# Shaping a Minibinder Against a Heavy-Metal-Associated Domain

The target was a heavy-metal-associated domain-containing protein from Pseudomonadota, and the sequence used may represent just one of its domains. The site lay across several β-strands and their adjoining loops, where nonpolar side chains mingled with asparagine, serine and arginine.

Target sequence: MSKINANVIVHLVEARDRAQIRELGLALANLVGVVRAQPSRRLERMMLVDYDPRIIDAQAILARVRRRGLEARLIGM

The binder was an 84-residue miniprotein that faced this site mainly with its first two helices.

Starting binder sequence: SSPEDTVREQLGALEKGDDEDFPTILNVFLEFIARNSSPESLREFRRIFRGSSALVRRRVRRFLRENGNSPNFRKYSEFYPIFS

Predicted structure:
């Protein structure tokens, strides 16, 4: 419905295989407030996430990544 | 790490990322600048930008010229002089 006005980049500390990255993207995309979560084709270990900041914030997105056992940080934060 | 190190990292991502990634990376970069926008910080960020590769400087300048007034970017317009 509403256009998403916020972006964040999740940088994974460790390399992961393609299946794990795909599963992470699906898990993030299923969060209420997240519109899209896709790995970068060129930037190693980076997931680009579009979200609605009125519904979810970047720290909640990071927390979900960490809950899956993945060490990560937000780029620019 | 320091705001300056974050800016260097984000410029690196803008340089290495493909065209599909560029709008998202630049949006994240501009939001960081907005959140760290003391006059002193903005002067440092301008200096760092002007020391970056000609490629990344051209891509950022071109993107802002073509898209800087679009809905997702126009709120950052007060910071565009950093990139002039």
């Amino acid at each position: 419905m509403s256009k998403i006005n916020a972006n964040v980049i999740v940088h994974l500390v460790e390399a992961r295989d393609r299946a794990q990255i795909r599963e992470l993207g699906l898990a993030l995309a299923n969060l209420v407030g997240v519109v899209r979560a896709q790995p970068s084709r060129r930037l190693e270990r980076m997931m680009l996430v579009d979200y609605d900041p009125r519904i979810i914030d970047a720290q909640a997105i990071l927390a979900r990544v960490r809950r899956r056992g993945l060490e990560a940080r937000l780029i620019g934060m | 790490s320091s705001p300056e190190d974050t800016v260097r990292e984000q410029l690196g991502a803008l340089e290495k990322g493909d065209d599909e990634d560029f709008p998202t990376i630049l949006n994240v970069f501009l939001e960081f600048i907005a959140r760290n926008s003391s006059p002193e910080s903005l002067r440092e960020f301008r200096r760092i930008f002007r020391g970056s590769s000609a490629l990344v400087r051209r891509r950022v300048r071109r993107f802002l010229r073509e898209n800087g007034n679009s809905p997702n970017f126009r709120k950052y317009s007060e910071f565009y002089p950093i990139f002039s």

All structures and binding changes described here were predicted by computation, and none was observed in an experiment. Each variant was built from, and compared with, the best design available at that point, called the parent.

## Helix 1 and the surface around target I75

The first variant was E9I+N72D. Binder E9, in helix 1, formed a salt bridge with target R73, while the binder's loop residue N72 only grazed target K3, I4 and N5. With E9I+N72D in place, the binder was predicted to underperform the parent, and the starting design was retained. The variant could not be placed on the target reliably, so its contacts were unknown. Losing the salt bridge may have mattered, but so may the added charge at position 72.

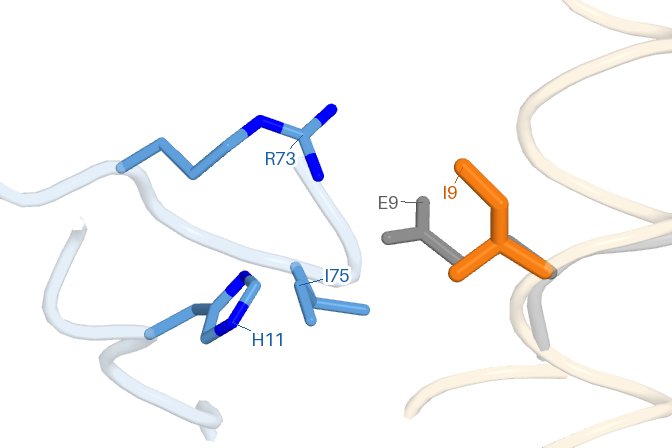
The E9I substitution near target H11, R73 and I75, with the old side chain in gray, the new one in orange and target residues in blue. Here and below, any dashes link polar atoms that lie close in one sampled model; some don't hold up in repeat predictions, and the text doesn't count them.

Binder A13, one turn along helix 1, made only slight contact with target L43 and was replaced in A13L. As long as A13L was included, the binder was expected to outbind the parent by a wide margin, and this variant became the new parent. The leucine nestled against target L43, M46 and I75. These side chains formed a hydrophobic patch that alanine's methyl group was too short to cover, and burying it probably accounted for the gain.

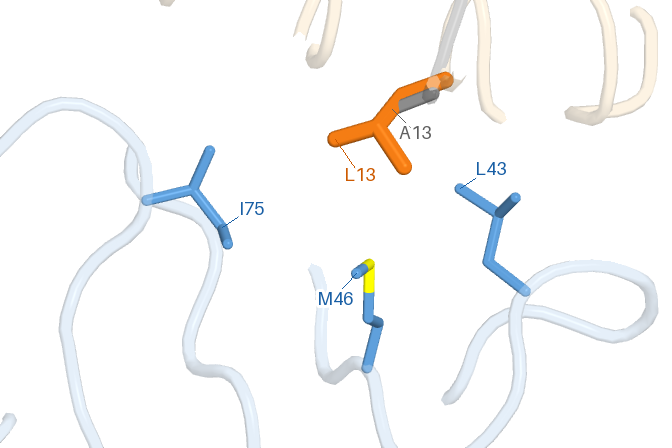
The A13L substitution with target L43, M46 and I75.

L13T exchanged that leucine, with its contacts to target L43, M46 and I75, for threonine. In the L13T variant, the modelled interaction with the target was greatly weakened, and leucine stayed. Threonine still met target L43 but fell short of M46 and I75. Being shorter and partly polar, it presumably made a poor cover for the patch.

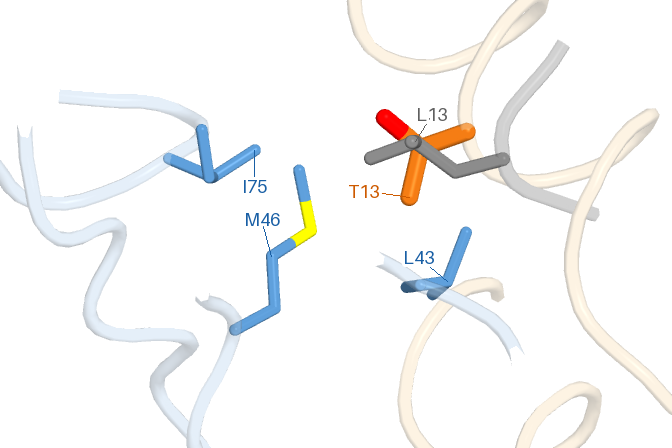
The L13T substitution with target L43, M46 and I75.

E9Y replaced the binder glutamate paired with target R73. When it was tried, binding held steady according to the model, and the parent was unchanged. The tyrosine lay against target I75, and elsewhere binder N72 came into contact with target N5. The salt bridge was therefore replaceable, perhaps because nonpolar contact from the ring made up for it.

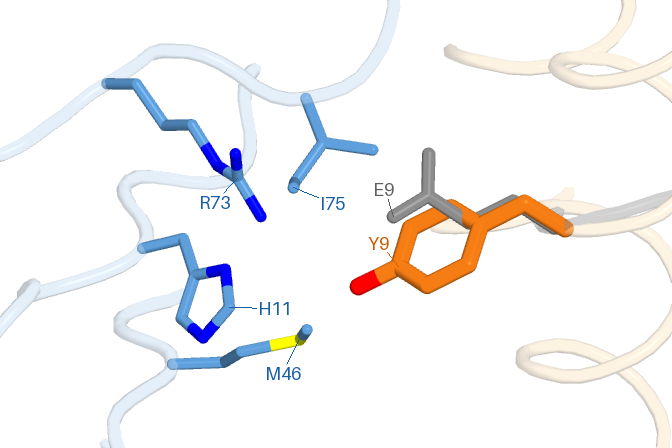
The E9Y substitution with target H11, M46, R73 and I75.

## Helix 2 and the strand from target N7 to I9

P23L+V28Y altered two positions in helix 2. Binder P23 had no consistent contact with the target, whereas V28 rested on target N7, V8 and I9. Relative to the parent, P23L+V28Y made the predicted interaction much weaker, and the pair was discarded. No dependable binding arrangement emerged. A tyrosine may have been too large for the space between helix and strand, although an effect of removing the proline could not be excluded.

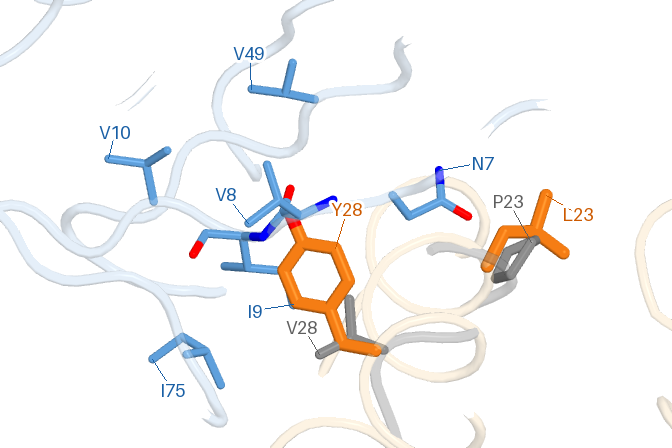
The P23L+V28Y variant laid onto the parent's pose, with target N7, V8, I9, V10, V49 and I75.

T6S+T24A shortened two binder threonines: T6 in helix 1, which contacted target G76, and T24 in helix 2, which contacted target N7 and L48. This variant's computed grip on the target was far tighter than before, and it became the parent, carrying A13L with it. S6 only skimmed target G76, A24 kept N7 but not L48, and a salt bridge between binder D18 and target R41 disappeared. These thinner contacts did not explain the gain. Smaller side chains may have let the helices settle more comfortably, and alanine favors a helix more than threonine does, but neither substitution was tested alone.

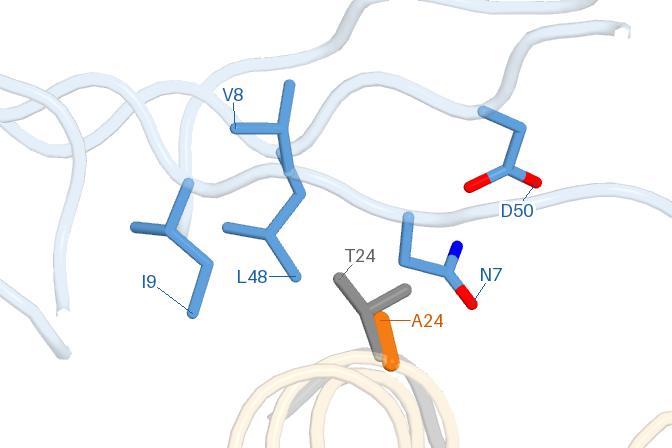
The T24A substitution with target N7, V8, I9, L48 and D50.

Next came V28I+N72H. Binder V28 lay on target N7, V8 and I9, and in this parent binder N72 was hydrogen-bonded to the backbone of target N5. With V28I+N72H in place, the binder appeared in the model to underperform the parent, which was kept.

Isoleucine touched the same residues as valine, but histidine lost the hydrogen bond and only brushed target I4 and N5. Binder I25 also left target I9. In exchange, binder K16 met target L43, while binder N27 and R35 formed hydrogen bonds to target N7 and the G76 backbone, respectively. The extra carbon at position 28 may have nudged helix 2, though the histidine could also have been responsible.

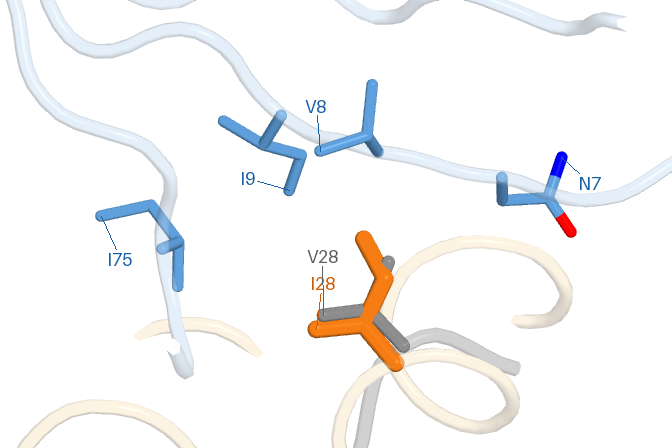
The V28I substitution with target N7, V8, I9 and I75.

## The loop around target S40 and the neighboring patch

In D21E+N72E, both positions became glutamate. Binder D21, early in helix 2, was hydrogen-bonded to target S40 and leaned on L48, while binder N72 held the backbone of target N5. With both substitutions included, the binder was expected to track the parent closely, so neither was adopted.

E21 preserved the aspartate's interactions, pressed against target S40 and added a hydrogen bond to the R41 backbone. Binder E20 gained a salt bridge with target R41, but E72 retained only a faint contact with target I4. A longer carboxylate seemed acceptable at position 21, although gains there might have masked a loss at 72.

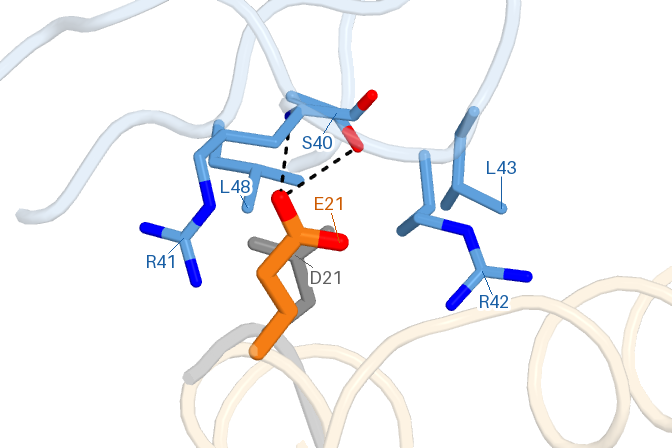
The D21E substitution with target S40, R41, R42, L43 and L48.

E9Q+L13V changed both the binder's partner for target R73 and the leucine covering target L43, M46 and I75. In this variant, the predicted interaction was weakened, and the parent stood. The neutral glutamine formed no salt bridge and scarcely reached target I75, while valine kept L43 and M46 but lost I75. Valine's shorter reach was a plausible cause, as was giving up the charge pair with little in return.

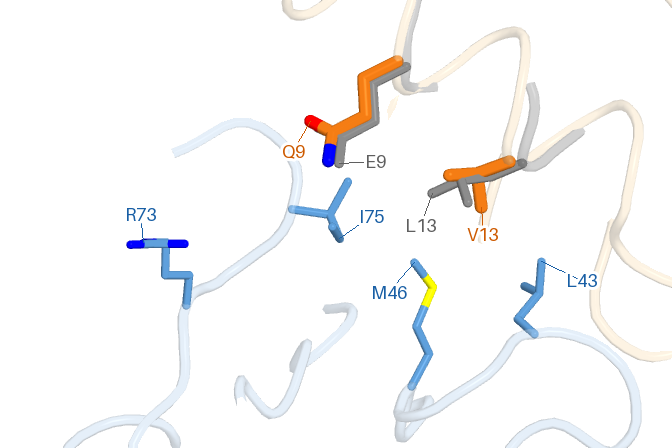
The E9Q+L13V substitutions with target L43, M46, R73 and I75.

## The rim near target G76 and M77

E20A+F32S affected the binder's loop residue E20, which lightly touched target Q38, and F32 in helix 2, which lay over target G76. When the pair was tried, modelled binding dropped, and it was not carried forward. A20 had no lasting contact, and S32 only grazed target G76. Binder A24 gained target L48, but binder L13 slipped from I75. Glycine leaves its backbone exposed for a flat ring to cover, so removing the phenylalanine was the likelier cause, though it was not isolated.

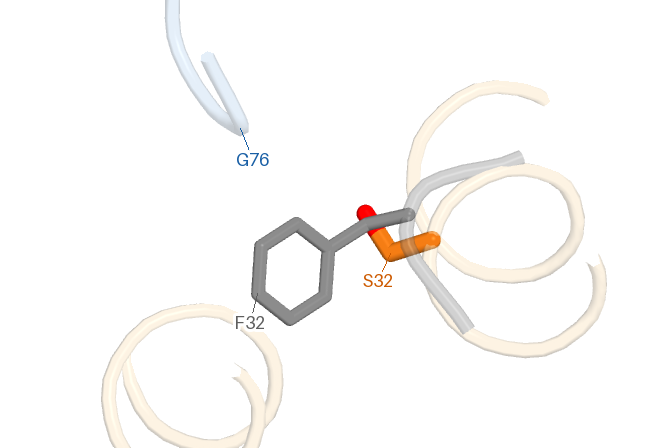
The F32S substitution with target G76.

E9V+L13M again replaced the glutamate paired with target R73 and the leucine on target L43, M46 and I75. Relative to the parent, it made the computed interaction weaker, and it was set aside. Valine found no steady partner. Methionine covered the whole patch and reached target I9 as well, while binder K16 met target L43. The cost may have come from the uncompensated salt bridge or from ordering a flexible methionine, and the wider contact evidently did not offset it.

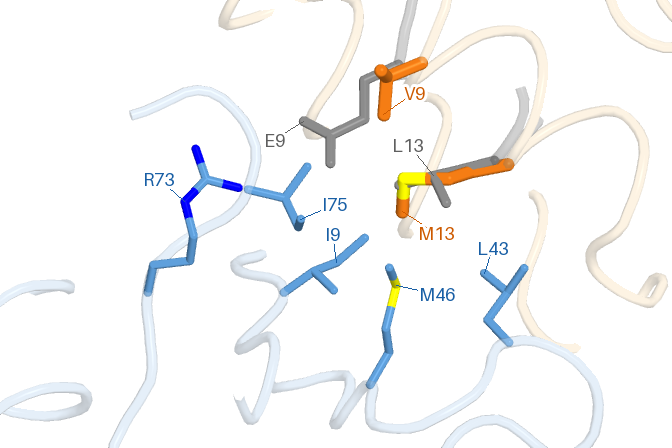
The E9V+L13M substitutions with target I9, L43, M46, R73 and I75.

R35Q changed a binder residue in helix 2 that made only glancing contact with target M77. The variant's predicted grip was no tighter or looser than before, so the parent remained. Q35 made no persistent contact, and binder K16 again met target L43. The arginine had apparently contributed little from its place at the rim.

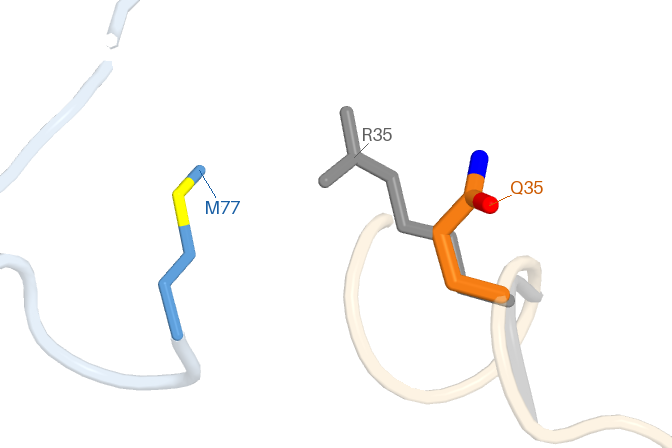
The R35Q substitution with target M77.

## The surface from target G76 across to L48

S6L+V28F enlarged binder S6, which skimmed target G76, and binder V28, which sat on target N7, V8 and I9. With both in place, the binder was predicted to underperform the parent badly, and they were rejected. The model found no trustworthy placement for the complex. As with V28Y, an aromatic ring may have crowded the strand, though leucine at position 6 could also have obstructed the approach.

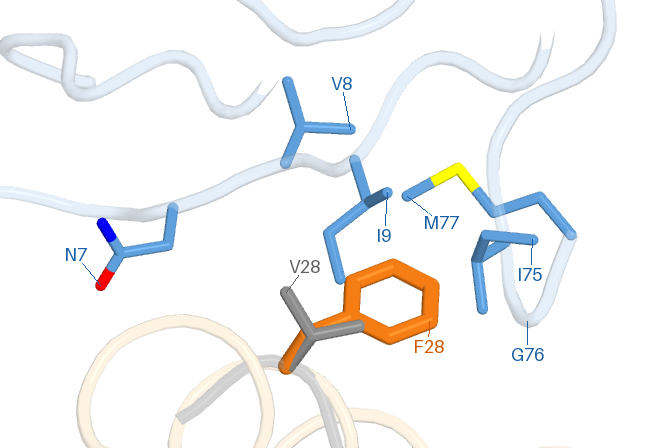
The V28F substitution laid onto the parent's pose, with target N7, V8, I9, I75, G76 and M77.

D21A removed the binder carboxylate that was hydrogen-bonded to target S40, on a residue that also contacted target L48. As long as D21A was included, the binder was expected to fall far behind the parent, so aspartate stayed. Alanine made no hydrogen bond and hardly reached target L48. Together with the earlier tolerance of glutamate, this suggested that the position needed a hydrogen-bond acceptor long enough to meet S40. A negative charge may also have suited the nearby target R41 and R42.

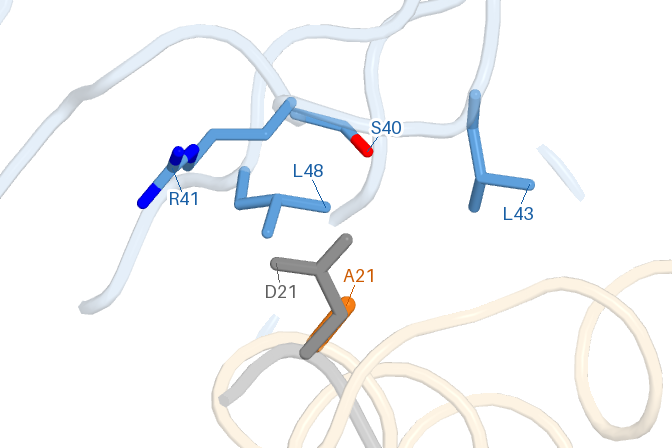
The D21A substitution with target S40, R41, L43 and L48.

A24G removed the binder methyl group resting on target N7. In the A24G variant, the modelled interaction was preserved, and with no clear gain alanine was kept. Glycine was left in only marginal contact with target N7. The methyl group thus seemed to add little, consistent with a position where being small was enough.

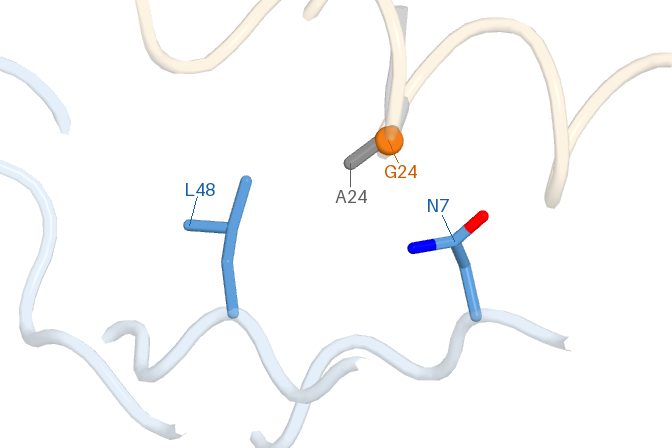
The A24G substitution with target N7 and L48.

## Helix 1 over target L43, M46 and I75

Q10F replaced a binder glutamine in helix 1 that lay against target I75. When it was tried, binding fell according to the model, and glutamine was retained. The phenylalanine contacted target I75 and G76, but binder L13 lost its own contact with I75. The ring may have gained its place at the expense of a more valuable neighbor.

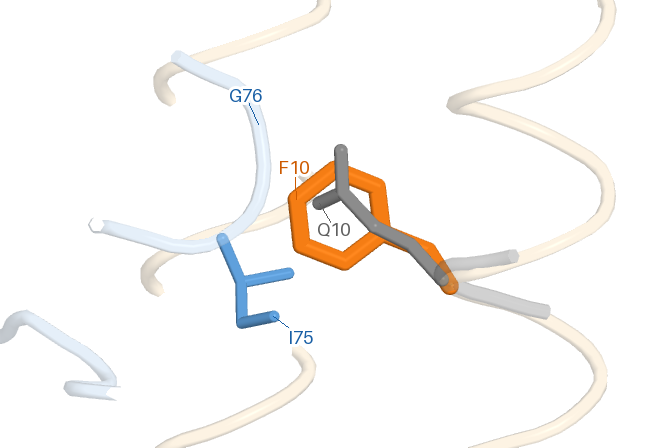
The Q10F substitution with target I75 and G76.

L13W+K16M changed the binder leucine on target L43, M46 and I75, along with binder K16, which brushed target R42 and L43. Relative to the parent, the pair made the predicted interaction much weaker, and it was dropped. Tryptophan spread over the patch and on to target I9 and H11, while the M16 backbone formed a hydrogen bond with target R42.

Elsewhere, binder D18 regained its salt bridge with target R41, D21 pressed against target S40 and V28 reached target G76. However, binder A24 left target N7, F32 left target G76, and N72 lost its bond to the target N5 backbone. Such widespread shifts suggested that the bulky indole had displaced the binder, although K16M may have contributed.

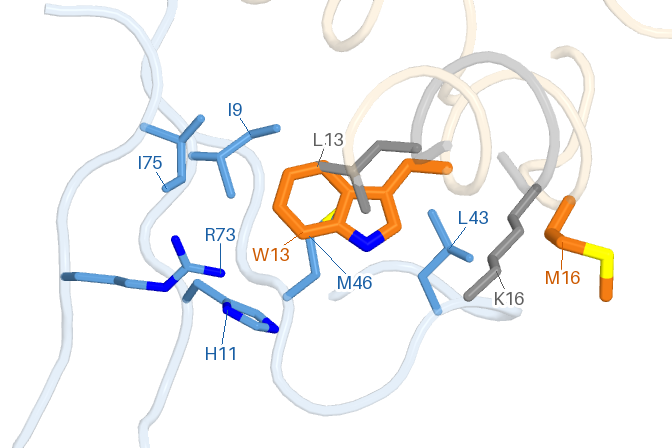
The L13W+K16M substitutions with target I9, H11, L43, M46, R73 and I75.

L13Q+F32M replaced the binder leucine on target L43, M46 and I75 and the phenylalanine over target G76. This variant's computed grip was far looser than before, and the parent was kept. Its position on the target was too uncertain for contacts to be assigned. A polar amide on the hydrophobic patch was a likely liability, in line with L13T, but the loss of the ring at position 32 may have added to it.

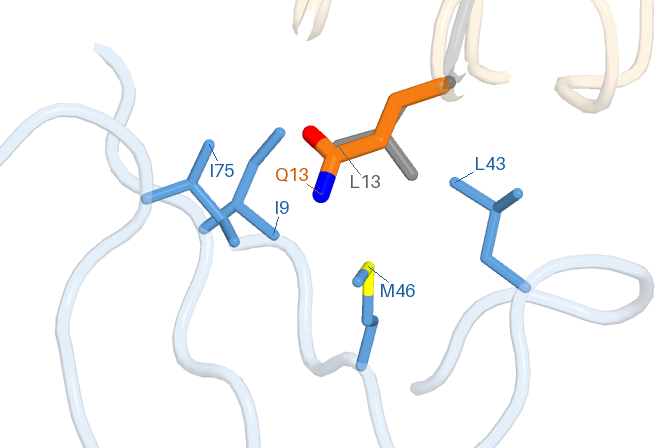
The L13Q substitution laid onto the parent's pose, with target I9, L43, M46 and I75.

## The resulting interface

The best design overall carried T6S+A13L+T24A. It was predicted to bind far better than the starting design, and its interface was modelled with confidence.

Final binder sequence: SSPEDSVREQLGLLEKGDDEDFPAILNVFLEFIARNSSPESLREFRRIFRGSSALVRRRVRRFLRENGNSPNFRKYSEFYPIFS

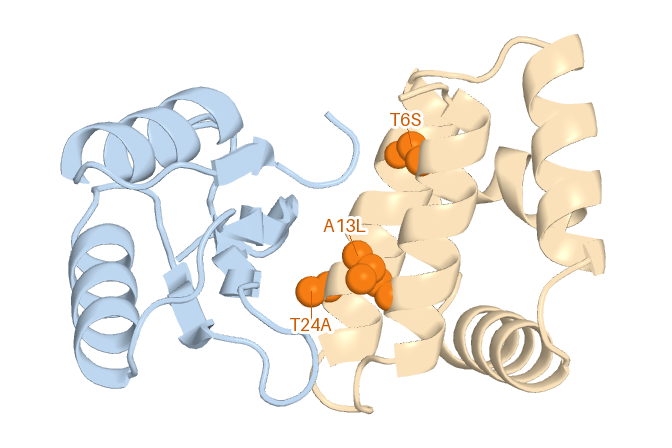
The whole final complex, with the target in pale blue, the binder in pale orange and the side chains that differ from the start as orange spheres.

The predictions pointed most clearly to binder positions 13 and 21. At 13 they favored leucine, nonpolar and long enough to span target L43, M46 and I75. Alanine and threonine fared much worse, and no variant containing valine, methionine, tryptophan or glutamine there matched it, though each had a second substitution. At 21 they favored a carboxylate able to accept a hydrogen bond from target S40, either aspartate or, apparently, glutamate.

Around these anchors, the predictions favored small residues at binder positions 6 and 24 taken together. On evidence from paired substitutions, they also favored a compact valine at 28 against target N7, V8 and I9, and phenylalanine at 32 over target G76. Position 9 accepted either glutamate paired with target R73 or tyrosine against I75, and position 35 tolerated glutamine. The features to avoid were polar or undersized residues at 13, loss of the carboxylate at 21, and bulky rings at 10 and probably at 13 and 28, where extra size appeared to disturb the fit of the helices against the target.